# Side-chain changes in a minibinder against a PemK-like protein

The target is a bacterial PemK-like protein.

Target sequence: MAIVGQIVLFKFPQTNLAIGKLRPALLIKPLINNYDDWLVWMISTKTGQELTGIDEIITPNDQDFKQTGLKSESVFRVSRLAVVSEKILLGKIGEISTERLERIKINLANWILSN

Starting minibinder sequence: DLKMTLKDFLSVYEIFRERFGMAPKQMFFNDNGQLVTYFDDESEIITARTKDAYEHVKTDKNGKEYRARTPLPKGQ

Backbone model:
């Protein structure tokens, strides 16, 4: 059962039909209709690039890192929001802390309210 | 083309689900900032916003393109 704050895997489509890659994503919110679709935040390990003020980074030294199931320092970039159908979710690998989830929700809400 | 917002993202999702009866498998902004939707039949739709409409370009599995236009929601 998918729950807000979980980190899940799904296949990310490629430009060719032969290759799909598994990508981790954070479950943010079920969309309000009855279609079992999720707003998610896709997760990247490319942390050496410029971060915006609303991007969220998680490192191995963070208290919730081990419970996420992530293997290395990772970033939740605001540009990587997506909608995915629940049927393409392959499974949970972990979850973020309540404190991190609350921070993420606040930062996304502020981003929506800014220009 | 105008820059798409989260509000546009959700409006286009509603158009596909509610008006077109289409089931998005994935919906996301690509590296070029375009709104991309993939469906179960391996087709994709790329959506852009103009001043008065969303413009959708569907590419089927054989690479053939189809174009459609939907008006923006009132007050957007």
């Amino acid at each position: 059962m998918a729950i807000v704050g979980q980190i899940v895997l799904f296949k990310f489509p490629q430009t060719n039909l032969a290759i799909g890659k598994l990508r981790p994503a954070l479950l943010i919110k079920p969309l309000i209709n009855n279609y079992d679709d999720w707003l998610v935040w896709m997760i990247s390990t490319k942390t050496g690039q410029e971060l915006t003020g609303i991007d969220e980074i998680i490192t191995p030294n963070d208290q919730d890192f081990k419970q996420t199931g992530l293997k290395s320092e990772s970033v939740f970039r605001v540009s990587r929001l997506a909608v995915v159908s629940e049927k393409i979710l392959l499974g949970k690998i972990g979850e973020i802390s309540t404190e991190r989830l609350e921070r993420i929700k606040i930062n996304l809400a502020n981003w929506i309210l800014s220009n | 083309d105008l820059k798409m917002t989260l509000k546009d993202f959700l409006s286009v999702y509603e158009i596909f689900r509610e008006r077109f009866g289409m089931a998005p498998k994935q919906m996301f902004f690509n590296d070029n900032g375009q709104l991309v939707t993939y469906f179960d039949d391996e087709s994709e739709i790329i959506t852009a916003r103009t001043k008065d409409a969303y413009e959708h370009v569907k590419t089927d599995k054989n690479g053939k393109e189809y174009r459609a236009r939907t008006p923006l929601p009132k007050g957007q």

All structures and binding outcomes here are predictions from a computer model of the interface, and none has been measured.

## The paired strand and the first helix

The first change is K25L, in the binder's first strand, where the lysine lies against target I88 and shares a main-chain hydrogen bond with target S85. The change is computed to be favorable, and this variant becomes the parent sequence, on which further changes are made. L25 keeps the hydrogen bond but not the I88 contact, while binder Q26 trades target I88 for F12. These small shifts do not clearly explain the gain.

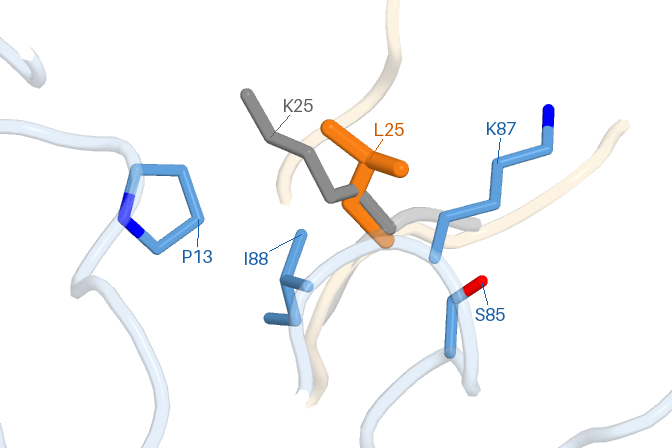
K25L near target P13, S85, K87 and I88, with the old side chain in gray, the new one in orange and target residues in blue. Only one of the repeated predictions is pictured each time, with dashes for its possible hydrogen bonds; only those that persist from model to model count as bonds in the text.

M27V+D40W alters two binder sites. M27, in the first strand, meets target V83 through both packing and a backbone hydrogen bond, and D40, in a loop, forms a salt bridge with target K87. The variant scores far below the parent sequence and cannot be placed reliably on the target. Valine's shorter reach, the lost charge or tryptophan's bulk could each be responsible.

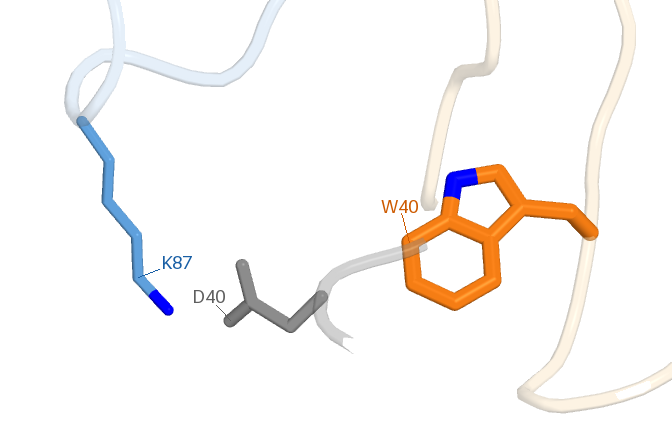
D40W beside target K87, with the variant superimposed on the pose of the parent sequence.

In the binder's first helix, F9S replaces a ring that rests on target A82 and V83. This is expected to reduce affinity sharply. No dependable bound arrangement emerges, probably because a small, polar serine cannot cover that hydrophobic patch.

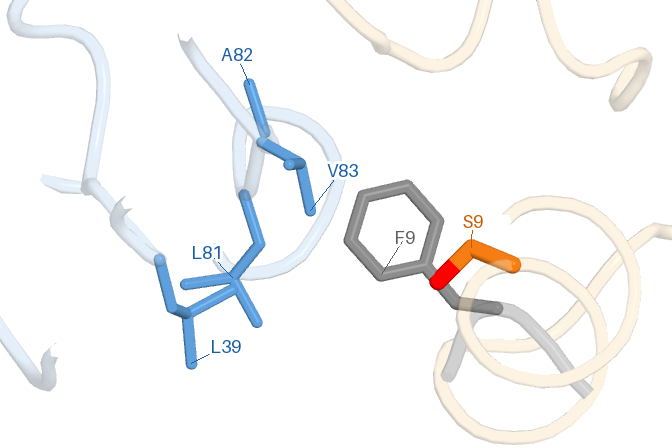
F9S with target L39, L81, A82 and V83.

Back on the first strand, Q26W changes a glutamine lying against target F12 and P13. The variant scores about level with the parent sequence and is not kept. Tryptophan touches only F12, and binder Y38 also loses its contact with P13, so any benefit of the large ring may be offset by poorer packing nearby.

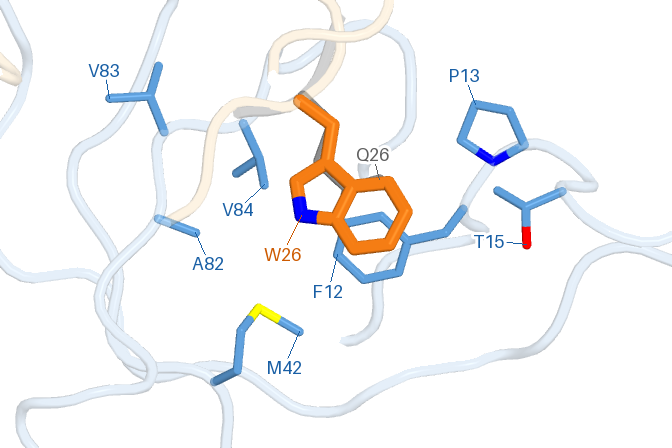
Q26W among target F12, P13, T15, M42 and A82.

F9M+R17Y combines two helix changes: F9 covers target A82 and V83, while R17 leans on target Y35 and pairs with the charge of D37. Predicted affinity is essentially unchanged, and the parent sequence stays. M9 covers the same patch, and Y17 retains Y35 and hydrogen-bonds to D37. Binder E18 lets go of Y35, while binder L25 reaches target I88. Both replacements seem to preserve the main roles, although opposing effects could be cancelling.

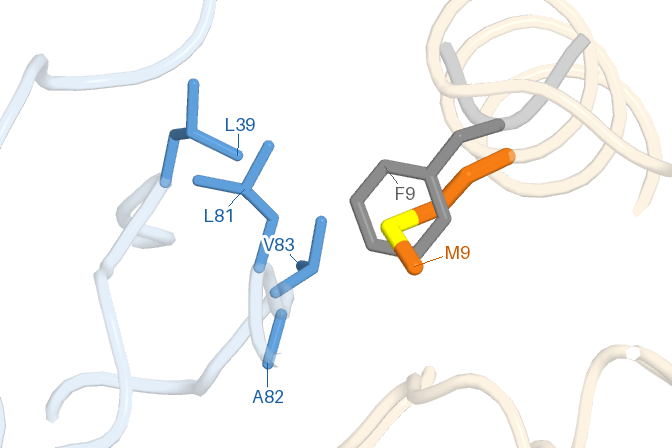
The F9M change with target L39, L81, A82 and V83.

L6F enlarges a helix residue that sits against target W111 and I112. The change is computed to be neutral and is left behind. Phenylalanine keeps both partners and adds target L39 and L81, and binder L25 again meets target I88. A wider footprint alone evidently need not improve the prediction.

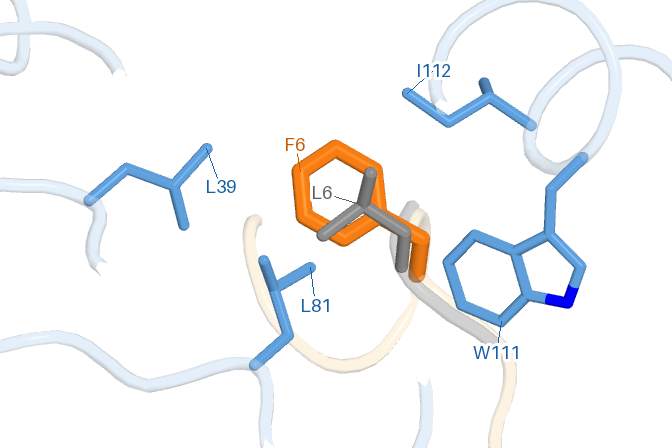
L6F surrounded by target L39, L81, W111 and I112.

R17E reverses the charge of the arginine that contacts target Y35 and forms the salt bridge to D37. The modelled interface deteriorates severely, leaving no trustworthy placement of the binder. Repulsion between glutamate and D37 is the likely cause. The tyrosine tolerated in the earlier pair could still donate a hydrogen bond to that carboxylate, which a charged glutamate cannot.

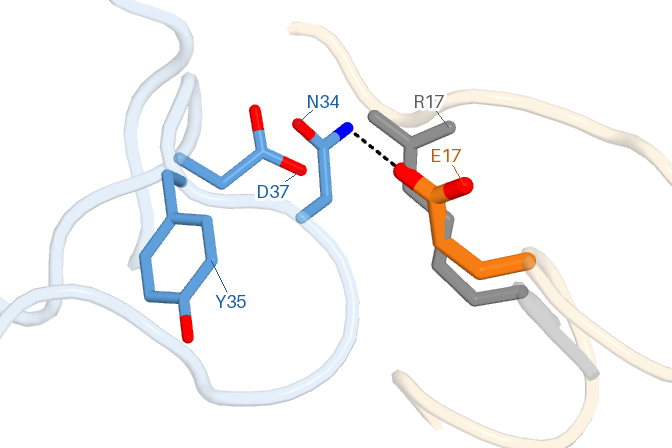
R17E facing target N34, Y35 and D37.

## Around target V83, S85 and I88

M27Q puts a polar side chain of similar length in place of the methionine that lies on target V83. This variant is expected to be a weaker binder. The backbone hydrogen bond to V83 survives, but the packing goes, as does the hydrogen bond from binder E18 to target Y35. Position 27 thus appears to contribute hydrophobic contact as well as strand pairing.

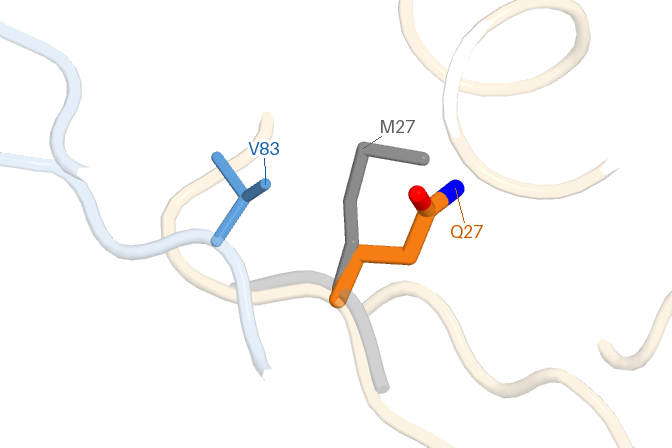
M27Q next to target V83.

L25I swaps the leucine whose backbone bonds to target S85 for its beta-branched isomer. The variant scores below the parent sequence. Isoleucine keeps that bond and even adds contact with target I88, so the contacts do not account for the loss. Branching close to the backbone may fit this site less comfortably.

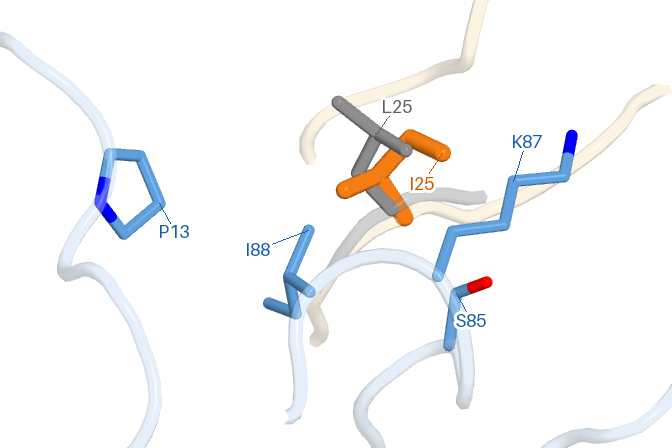
L25I with target P13, S85, K87 and I88.

Y13K replaces a helix tyrosine that lies across target L31, D37 and V83 and hydrogen-bonds to D37. The change is computed to be strongly unfavorable, and the binder's position becomes uncertain. Lysine could in principle pair with D37, but it is presumably a poor substitute for the ring's broad surface against L31 and V83.

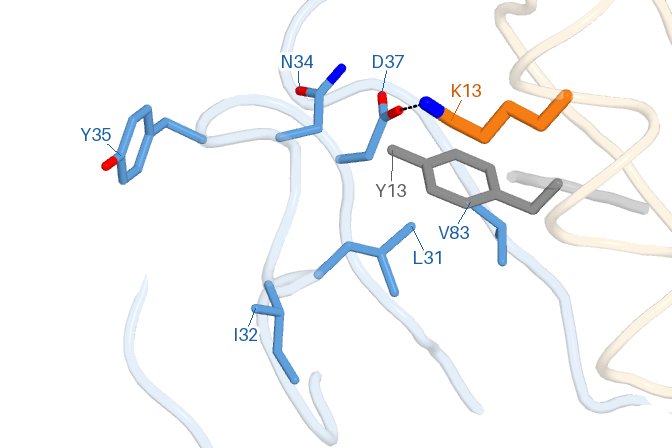
Y13K near target L31, Y35, D37 and V83.

L25H brings an imidazole ring to the strand position paired with target S85. It is expected to reduce affinity. The main-chain bond remains, histidine touches target I88, and binder F28 gains target A82, none of which explains the decline. Lysine, isoleucine and histidine all reach I88 yet score below leucine, so that contact is a poor guide at this position.

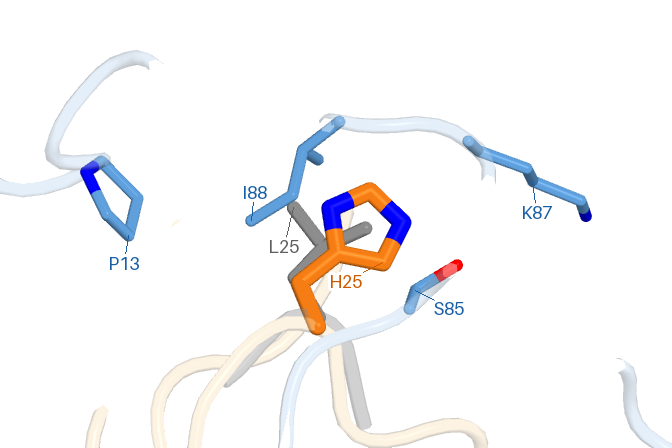
L25H alongside target P13, S85, K87 and I88.

## The binder's sheet and the edges of the interface

E55I lies in the binder's fourth strand, where the glutamate has no persistent contact with the target. The modelled interface neither improves nor deteriorates, and the change is dropped. Isoleucine finds no lasting partner either, as expected for a position outside the binding surface.

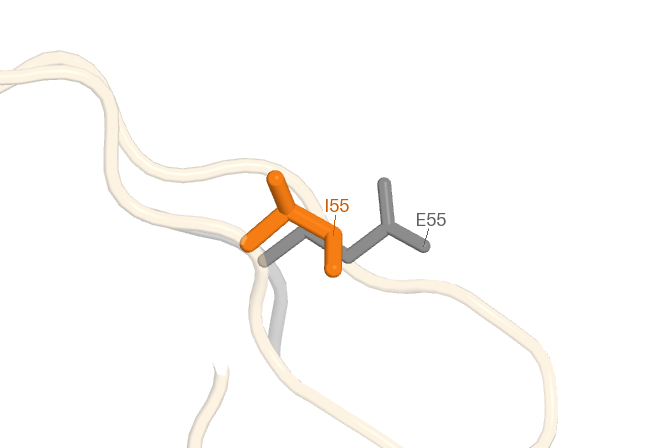
E55I, with no target residue near enough to be shown.

Q26L returns to the first-strand glutamine beside target F12 and P13. The change is expected to enhance affinity greatly, and it joins K25L in the parent sequence. Leucine holds both contacts and adds target F10. Elsewhere, binder L25 meets target I88, binder F28 meets target M42, and binder D31 forms a salt bridge with target R80. A compact nonpolar side chain probably suits this cluster of phenylalanines and proline better than either a polar amide or a bulky indole.

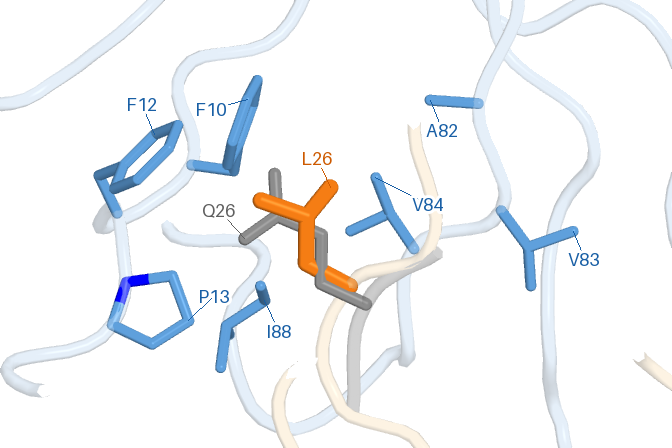
Q26L among target F10, F12, P13, V84 and I88.

E18A trims a helix glutamate that rests against target Y35 and hydrogen-bonds to it. The variant scores about the same as the new parent sequence, which keeps E18. Alanine only grazes Y35, while binder R17 picks up a hydrogen bond to the Y35 backbone. Either the glutamate contributes little or the arginine compensates.

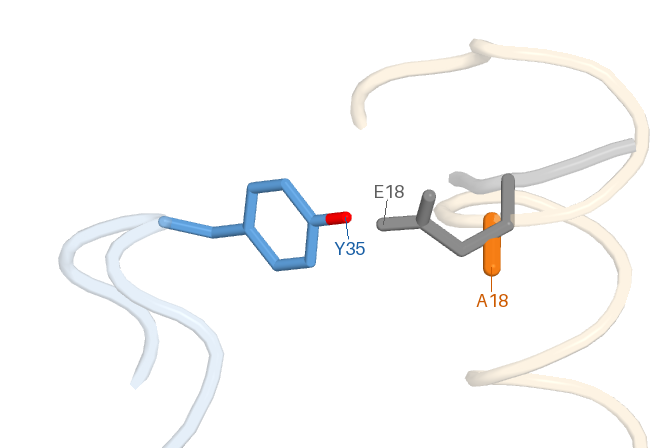
E18A beside target Y35.

F9M+Y38L changes the helix phenylalanine over target A82 and V83, together with a second-strand tyrosine on target F12 and P13. This variant is expected to be a stronger binder, and both changes pass into the parent sequence. M9 retains the same partners, and L38 extends to target T15 while keeping F12 and P13. The salt bridges from binder D31 and D40 to target R80 and K87 disappear. Better nonpolar fit may outweigh their loss, but neither change is tested alone, so the credit belongs to the pair.

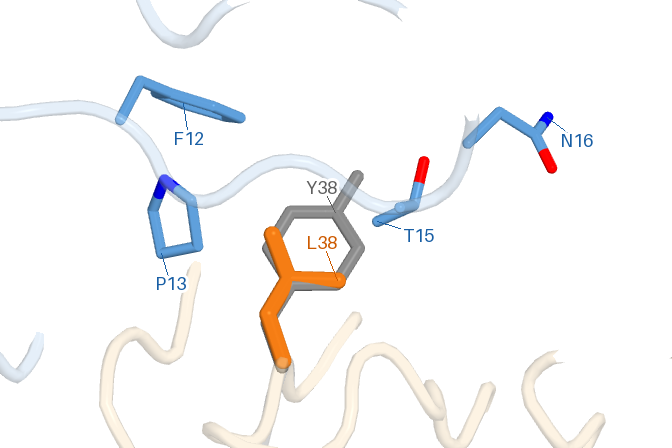
The Y38L change with target F12, P13, T15 and N16.

## Aromatic side chains facing target D37 and F12

Y13K is now made in this parent sequence, where the tyrosine contacts target L31, D37 and V83 and hydrogen-bonds to both N33 and D37. The change is computed to be unfavorable, though less severely than before. This time the complex can be interpreted: lysine forms a salt bridge with D37 but gives up the ring's packing and the bond to N33, while binder E42 gains contact with target Q14. A charge pair apparently cannot replace everything the tyrosine does.

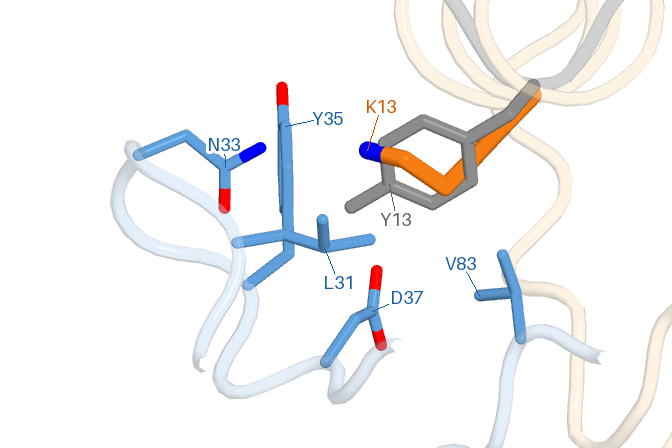
Y13K with target L31, N33, Y35, D37 and V83.

F28L shrinks a first-strand residue that sits against target F12 and M42. Predicted affinity hardly moves, and the parent sequence retains F28. Leucine reaches the same partners, suggesting that hydrophobic contact here does not require an aromatic ring.

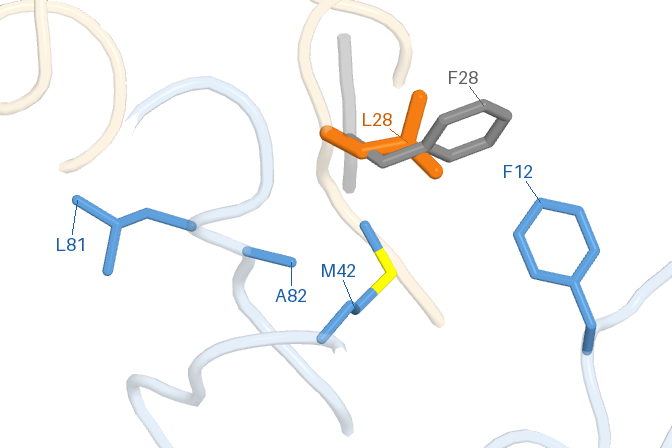
F28L near target F12, M42, L81 and A82.

## What the target asks of a binder

The best design of the series carries F9M+K25L+Q26L+Y38L and scores far above the starting minibinder, with a confidently predicted interface.

Final sequence: DLKMTLKDMLSVYEIFRERFGMAPLLMFFNDNGQLVTLFDDESEIITARTKDAYEHVKTDKNGKEYRARTPLPKGQ

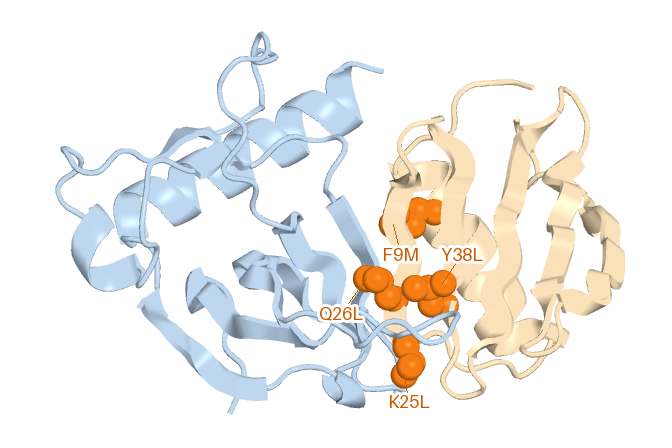
The final complex, with the target in pale blue, the binder in pale orange and the side chains changed by F9M+K25L+Q26L+Y38L as orange spheres.

The predictions favor a binder strand whose backbone pairs with target S85 and V83 through positions 25 and 27, and whose side chains are nonpolar and of moderate size. Leucine at binder position 26, against target F10, F12 and P13, gives the largest computed gain, whereas tryptophan offers none. Leucine is also preferred at 25 and methionine at 27. Position 28 accepts phenylalanine or leucine, and leucine at 38 is favorable in combination with M9.

On the binder's helix, the predictions favor a substantial hydrophobic residue at 9 over target A82 and V83, tyrosine at 13 for both packing and hydrogen bonding, and a hydrogen-bond donor such as arginine at 17, facing target D37. Binder positions 6, 18 and 55 are indifferent to the changes tried.

The changes to avoid, by these predictions, are a negative charge at binder position 17, lysine at 13, polar replacements at 9 or 27, and isoleucine or histidine in place of L25. Extra contacts and peripheral salt bridges are unreliable signs of improvement: the modelled interface seems to depend more on how well each side chain's shape and polarity match the surface it covers.